# Variants of a minibinder against PqiC

The target is the membrane integrity-associated transporter subunit PqiC from a Chthoniobacterales bacterium.

Target sequence: MWNKLLPLLLASLLAACGGAGDNYYRLSATAPASRGASASGLSVAIGPVTLPSYIDRAEIVFASGPNEFQIPSNALWIGSLQENIARTVASDLGHVLGSSNVRAGSEPGFKPRYRVALDFRQFHGISGQEAILELSWRIKDGASGASLSRHSASFREPIIGDGYEPLVAAESRLLGQAAAAIAASLR

Starting binder sequence: SKKELEKLLDEAAAEHHKNMRAMIKEAKKLSPEEKKKAYKILDQINAEFNAVHNALVYEVAELPD

The two are predicted to dock like this:
């Protein structure tokens, strides 16, 4: 009895210390490079990114029913979701515009022509179906900070596959669609 | 007109998403091996549509009203 308790105690300690097999995911830019560099001189700063509280966490939240959400303990964003969004949108927008001067956030010496603030209302996958994005954005003059226009849009992308990777891929494509709409609104 | 083209692009996207949902629903009924192949094809179809559609949204925005 005593000899069996020690191995069981050690096994439970190793399981607790082994850290469950957490998986970390990031959003990726999906917009192809522009066919023409029609706005290559345009400079844009993306941010701030405002998230609703239900997704403002480390876990990848998804809907499992009309009024039911899951917060998995082992599927996590690498870095903050806000930083993932800002970086991804800046990259996608740069590709769509053909501009190397689209950046996430502020940098000393960077004087963008526009600033684009993002306000996310919904951004999640619906298990076994699709991912959805509802957002608004405000275009501001880069020098003065004056509000120039406000826009809103909704997007859906199919989740093509099983597990978290296809869900995150669908969410990445949603940001690509948002970047295209943002680019259109800068015309 | 620019607005008519924008509406047409929105309608094309809605039809594409409807078709994708239907095809994914059918793909889920396949054997595991056939399902994996169907997902690769559907992912490629979706990627090609998005590339063209996003480019056209941008191009139409350049048009005069």
């Amino acid at each position: 009895m005593w000899n069996k308790l020690l191995p069981l105690l050690l096994a439970s300690l190793l399981a607790a210390c082994g850290g469950a097999g957490d998986n970390y995911y990031r959003l990726s830019a999906t917009a192809p490079a522009s066919r023409g560099a029609s706005a290559s001189g345009l400079s844009v700063a993306i941010g701030p990114v405002t998230l609703p509280s239900y997704i403002d966490r480390a876990e990848i939240v998804f809907a499992s029913g009309p009024n039911e959400f899951q917060i998995p303990s082992n599927a996590l964003w690498i870095g903050s979701l806000q930083e993932n969004i800002a970086r991804t949108v800046a990259s996608d927008l740069g590709h769509v515009l053909g501009s190397s001067n689209v950046r996430a956030g502020s940098e000393p010496g960077f004087k963008p022509r526009y600033r684009v603030a993002l306000d996310f209302r919904q951004f999640h996958g619906i298990s076994g179906q699709e991912a959805i994005l509802e957002l608004s954005w405000r275009i501001k003059d880069g020098a003065s900070g004056a509000s120039l226009s406000r826009h809103s849009a909704s997007f859906r992308e199919p989740i093509i596959g099983d597990g978290y990777e296809p869900l995150v891929a669908a969410e990445s494509r949603l940001l690509g669609q948002a970047a295209a709409a943002i680019a259109a609104s800068l015309r | 007109s620019k607005k008519e083209l924008e509406k047409l692009l929105d309608e094309a996207a809605a039809e594409h998403h409807k078709n994708m949902r239907a095809m994914i629903k059918e793909a889920k009924k396949l054997s595991p091996e056939e399902k994996k192949k169907a997902y690769k094809i559907l992912d490629q179809i979706n990627a090609e549509f998005n590339a063209v559609h996003n480019a056209l949204v941008y191009e139409v925005a350049e048009l005069p009203d």

All structures and binding outcomes here are computed predictions, not measurements.

Trial 1. The Tyr39→Lys/Val57→Ala variant has lower predicted affinity than the starting binder, which remains the working design. Both mutations lie in binder helix 2. Lys39 keeps the tyrosine's contacts with target loop residues Ile160 and Gly161 and adds a hydrogen bond to the Ile160 backbone. Ala57 gives up the valine's marginal contact with target Ala180 and Ala184. The loss of either the aromatic ring or the valine's bulk could be responsible.

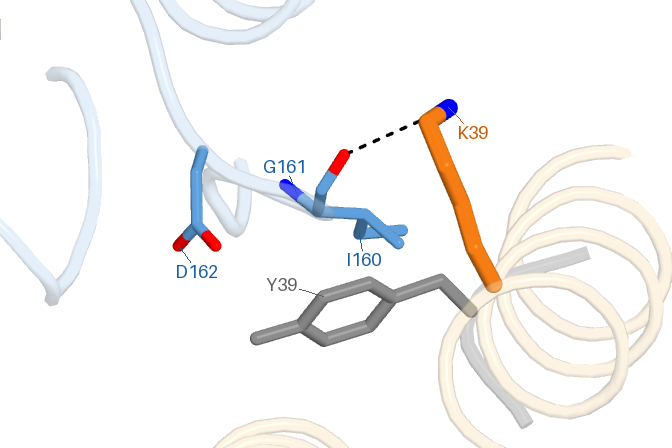
Tyr39→Lys beside target Ile160, Gly161 and Asp162, with the old side chain gray, the new one orange and target residues blue. Only one of the repeated predictions is pictured each time, with dashes for its possible hydrogen bonds; the description keeps to bonds found in a majority of the models.

Trial 2. With Tyr58→Trp, predicted binding holds steady, and the working design is unchanged. In helix 2, Tyr58 lies against target Val96, Leu97, Ala183 and Arg187 and hydrogen-bonds to Ser38 and Arg187. Tryptophan retains only the packing with Ala183 and Arg187. A large aromatic face may be sufficient here, although new contacts from binder Lys28 and Tyr39 to target Asp162 could also compensate.

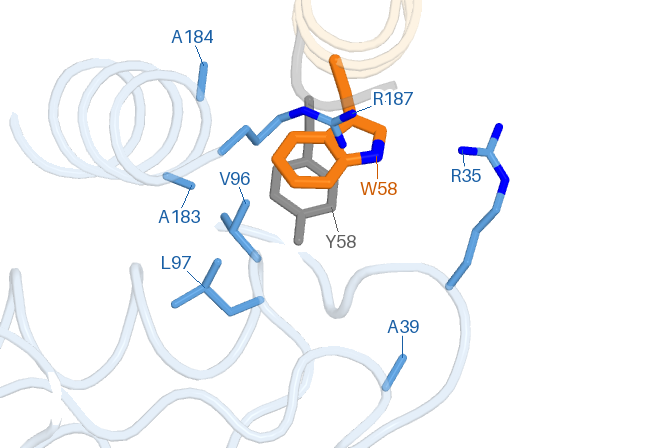
Tyr58→Trp among target Val96, Leu97, Ala183 and Arg187.

Trial 3. The binder with Lys28→Leu/Tyr58→Lys is predicted to underperform the working design and is set aside. Position 28, in helix 1, only grazes target Gly128 and Asp162 with either side chain. Lys58 loses the tyrosine's packing and hydrogen bonds, leaving a faint contact with target Val96. A charged residue facing this largely nonpolar patch is the likelier cause, though neither mutation is tested alone.

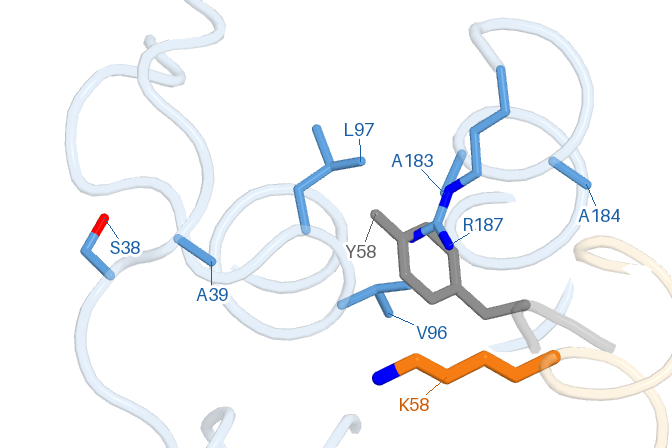
Tyr58→Lys with target Ser38, Val96, Leu97, Ala183 and Arg187.

Trial 4. Lys35→Tyr is evaluated next. This binder is predicted to bind far more weakly than the working design, so the lysine stays. From helix 2, Lys35 forms a salt bridge with target loop residue Asp162, which the neutral tyrosine scarcely reaches. So large a drop from one mutation suggests that this charge pair is an important anchor.

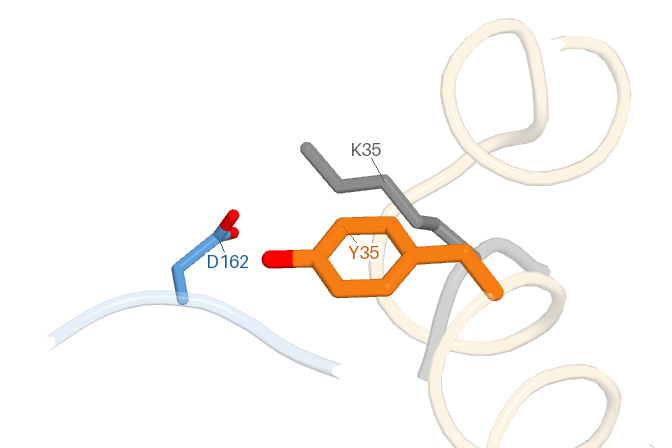
Lys35→Tyr opposite target Asp162.

Trial 5. The Tyr58→Phe variant's computed affinity is maintained, and the working design keeps its tyrosine. Without the hydroxyl, the side chain cannot hydrogen-bond to target Ser38 or Arg187, but the ring still rests on Leu97 and Ala183. Together with the tryptophan result, this implies that aromatic packing matters more at binder position 58 than the hydroxyl does.

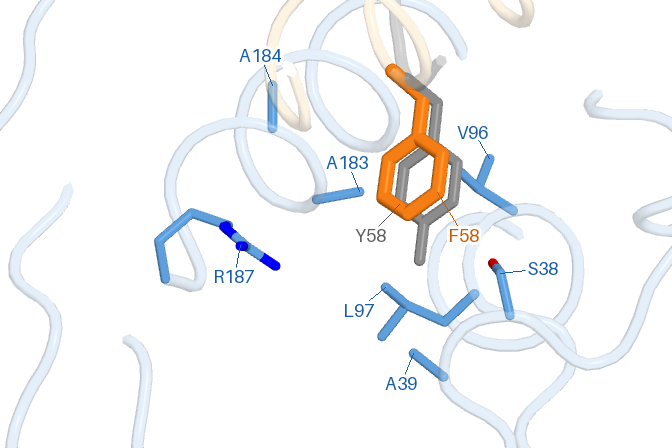
Tyr58→Phe near target Ser38, Leu97, Ala183 and Arg187.

Trial 6. With Lys28→Arg, modelled binding stays level with the working design, and the mutation is not adopted. Where lysine only brushes target Gly128 and Asp162, the longer arginine settles against Gly128 and hydrogen-bonds to its backbone. Binder Ile24 also gains contact with target Ile160. These additions bring no evident benefit, perhaps because the new hydrogen bond merely replaces one to water.

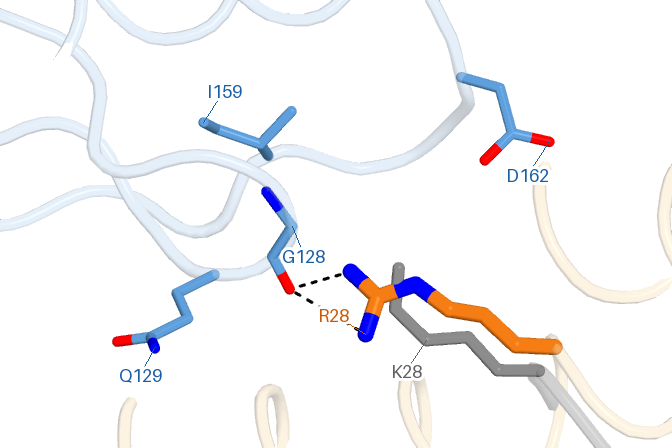
Lys28→Arg beside target Gly128, Gln129, Ile159 and Asp162.

Trial 7. The binder with Asn46→Trp/Glu62→Gln falls far short of the working design in predicted binding and is dropped. Before mutation, these helix 2 residues both engage the target: Asn46 hydrogen-bonds to Glu157 and lies against Pro158 and Ile160, while Glu62 pairs with Arg187. The variant cannot be placed reliably on the target, so its contacts are unknown. Tryptophan may be too bulky beside the target strand, but its effect cannot be separated from that of Gln62.

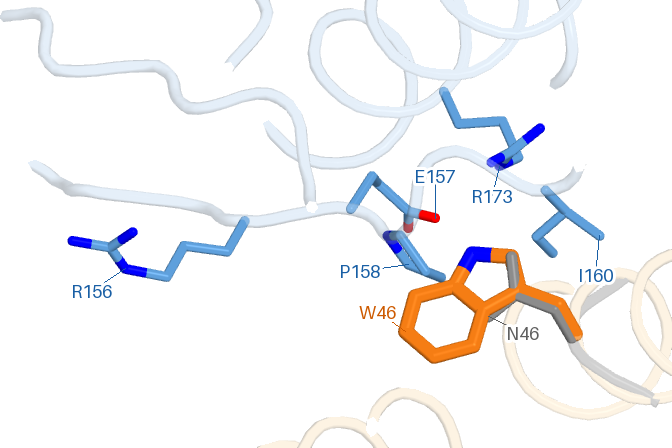
Asn46→Trp laid onto the earlier design's pose, with target Glu157, Pro158, Ile160 and Arg173.

Trial 8. Tyr39→Arg is tested alone. Predicted binding is much weaker than that of the working design, which is retained. The model gives no trustworthy arrangement of this complex, so what replaces the tyrosine's packing on target Ile160 and Gly161 is uncertain. Both variants with a positive charge at binder position 39 fare poorly, consistent with this part of the loop preferring a flat ring to a flexible, charged chain.

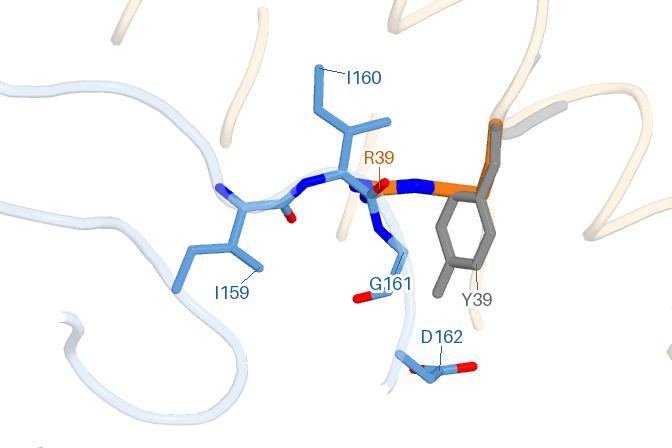
Tyr39→Arg superimposed on the earlier design's pose, beside target Ile160, Gly161 and Asp162.

Trial 9. The Glu62→Gly variant's predicted affinity rises sharply, and it becomes the working design. Near the end of helix 2, the glutamate hydrogen-bonds to target Ser38 and forms a salt bridge with Arg187; glycine does neither. Binder Tyr58 also loses its side-chain hydrogen bonds, and its backbone now bonds to target Arg187. Removing the glutamate may let that arginine sit more favorably against the helix, although the contacts alone do not explain so large a gain.

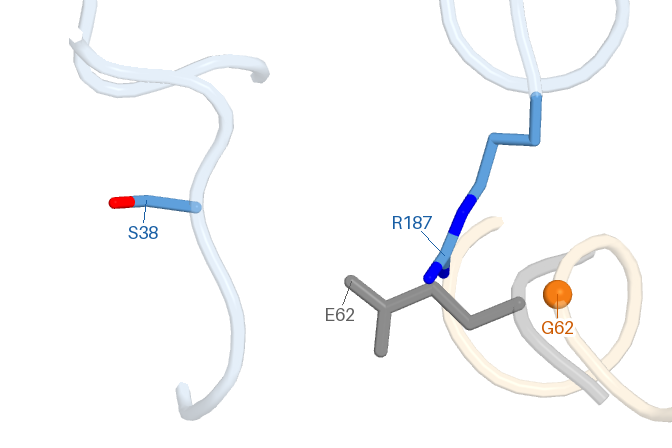
Glu62→Gly with target Ser38 and Arg187.

Trial 10. With Ala51→Leu/Tyr58→Met, predicted binding deteriorates, and neither helix 2 mutation is kept. Leu51 makes fuller contact with target Pro32 than alanine does. Met58 lies against target Ala183, Ala184 and Arg187, but lacks the tyrosine's contact with Leu97 and its backbone hydrogen bond to Arg187. The result fits an aromatic preference at position 58, though a cost from Leu51 cannot be excluded.

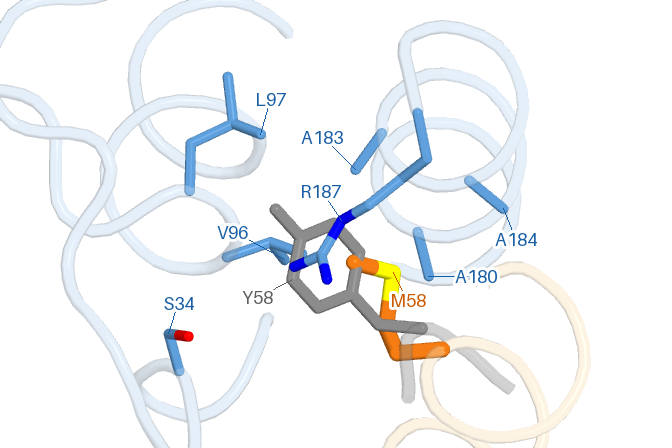
Tyr58→Met among target Leu97, Ala183, Ala184 and Arg187.

Trial 11. The binder with His17→Asn/Asn46→Met matches the working design in computed binding and does not replace it. In helix 1, Asn17 hydrogen-bonds to the backbone of target Arg156, which the working design's histidine only skims. Met46 gives up the hydrogen bond to target Glu157 and spreads across Pro158, Ile160 and Arg173. Packing by a flexible side chain may make up for the lost bond, or the two mutations may offset each other.

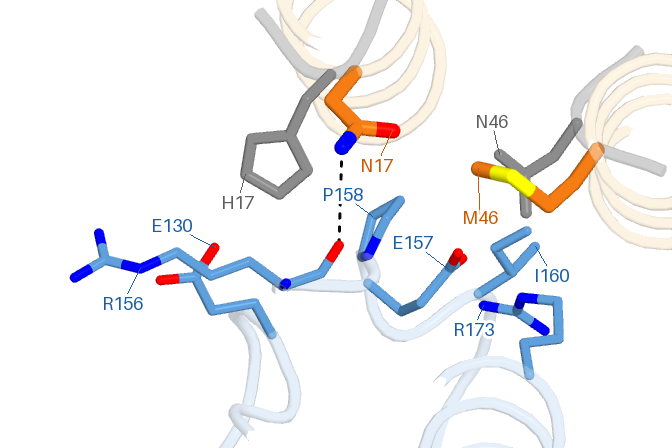
His17→Asn/Asn46→Met along target Arg156, Glu157, Pro158, Ile160 and Arg173.

Trial 12. Glu59→Ala is evaluated. This binder is expected to bind about as strongly as the working design, which stays as it is. Either residue at this helix 2 position makes only glancing contact with target Arg187, and no other contacts shift. The negative charge appears to contribute little in this setting.

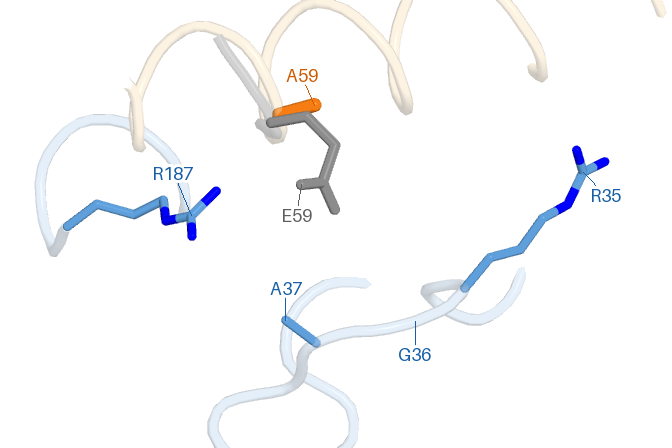
Glu59→Ala near target Arg35, Gly36, Ala37 and Arg187.

Trial 13. The Met20→Ala/Ala61→Gly variant's predicted affinity increases, and both mutations join Gly62 in the working design. In helix 1, Ala20 keeps the methionine's contact with target Pro158 but not with Ile160, which binder Leu42 now meets. In helix 2, Gly61 loosens the contact with target Ala184. Binder His17 gains a hydrogen bond to the target Arg156 backbone, while binder Asp43 loses its salt bridge to target Arg173. Smaller side chains may let the helices seat better, but neither mutation can be credited alone.

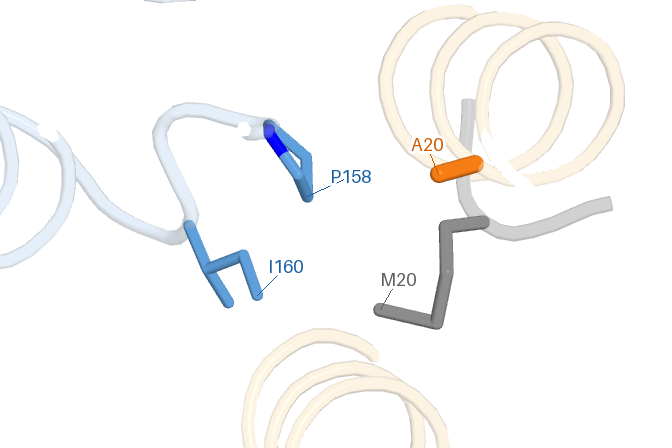
Met20→Ala beside target Pro158 and Ile160.

Trial 14. With Glu59→Ala in the new background, predicted binding holds steady, and the glutamate is retained. This time Glu59 forms a salt bridge with target Arg187, which alanine removes at no apparent cost. The contrast with binder Lys35 suggests that salt bridges differ widely in value, possibly because some barely repay the cost of taking their charges out of water.

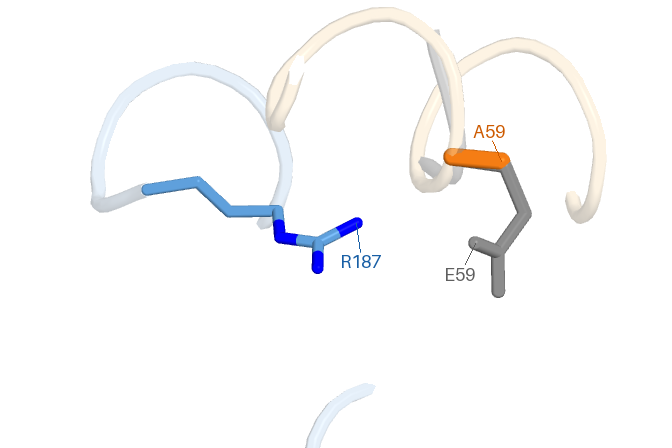
Glu59→Ala opposite target Arg187.

Trial 15. The binder with Asp43→Asn is predicted to equal the working design and is not carried forward. Both side chains, similar in size and shape, lie against target Ile160 from helix 2. The salt bridge to target Arg173 is already absent from the working design's model, which may explain why removing the charge matters so little.

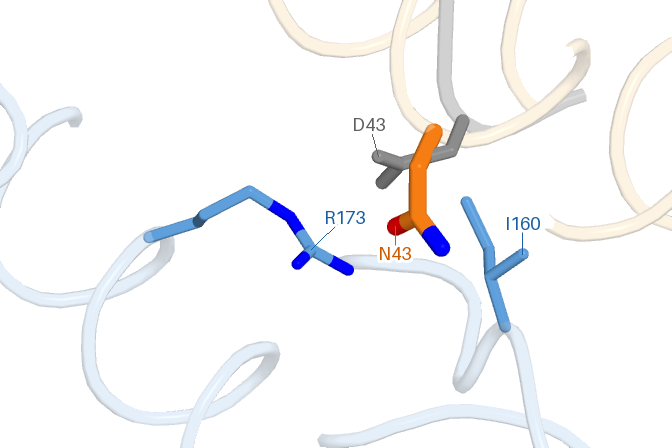
Asp43→Asn with target Ile160 and Arg173.

Trial 16. Arg21→Leu is tested. This binder is predicted to bind more strongly than the working design and replaces it. Arg21, in helix 1, pairs with target Glu130 in the starting complex but hardly reaches it by this stage. Leucine instead rests on target Pro158. Binder His17 exchanges its hydrogen bond to the target Arg156 backbone for one to Glu130. Covering the proline ring with a nonpolar side chain plausibly drives the gain, perhaps helped by the new histidine contacts.

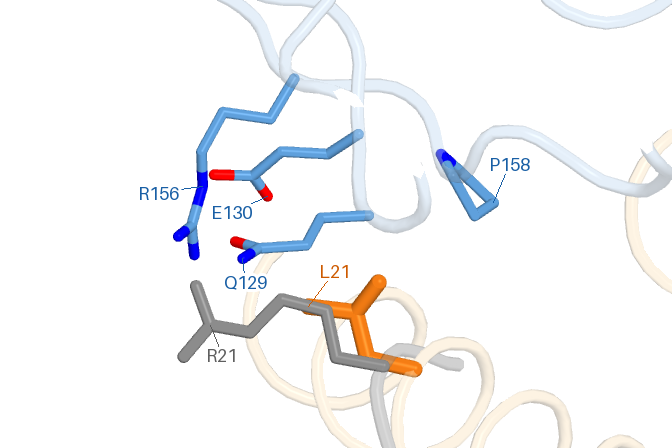
Arg21→Leu near target Gln129, Glu130, Arg156 and Pro158.

The best design overall carries Met20→Ala/Arg21→Leu/Ala61→Gly/Glu62→Gly. Its interface is modelled with confidence, and its predicted binding is far stronger than that of the starting binder.

Final binder sequence: SKKELEKLLDEAAAEHHKNALAMIKEAKKLSPEEKKKAYKILDQINAEFNAVHNALVYEVGGLPD

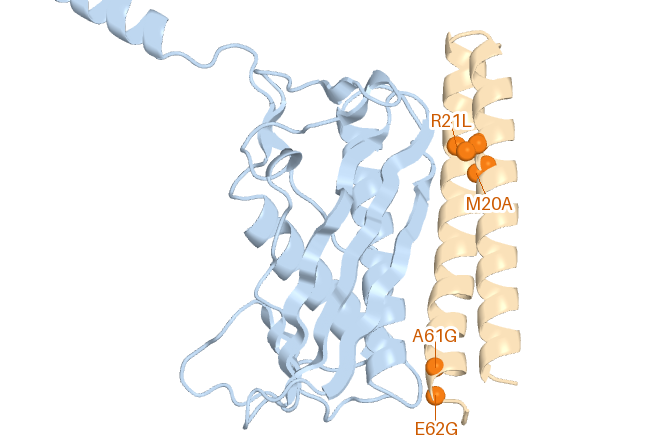
The whole final complex, with the target pale blue, the binder pale orange and side chains that differ from the start as orange spheres.

The predictions favor a binder that covers the target's strand and loop from Glu157 to Asp162. Around target Pro158, they favor compact nonpolar residues, with binder Leu21 alongside Ala20. Along the loop, they favor Tyr39 over target Ile160 and Gly161, and the positive Lys35 opposite target Asp162. Binder Leu42 adds packing on Ile160, while binder Asn46 and Asn50 hydrogen-bond to target Glu157; positions 42 and 50 are untested.

At the other end of the interface, the predictions favor an aromatic residue at binder position 58, facing target Val96, Leu97, Ala183 and Arg187, with tyrosine, phenylalanine and tryptophan performing alike. They strongly favor glycine over glutamate at binder position 62, whereas support for Gly61 comes only together with Ala20.

The predictions argue against losing the charge at binder position 35 or introducing a positive one at 39. Less certainly, because the evidence comes from paired mutations, they disfavor a nonaromatic residue at 58 and tryptophan at 46. An extra hydrogen bond from position 28 and negative charges at 43 and 59 make little computed difference, so polar contacts should not be added for their own sake.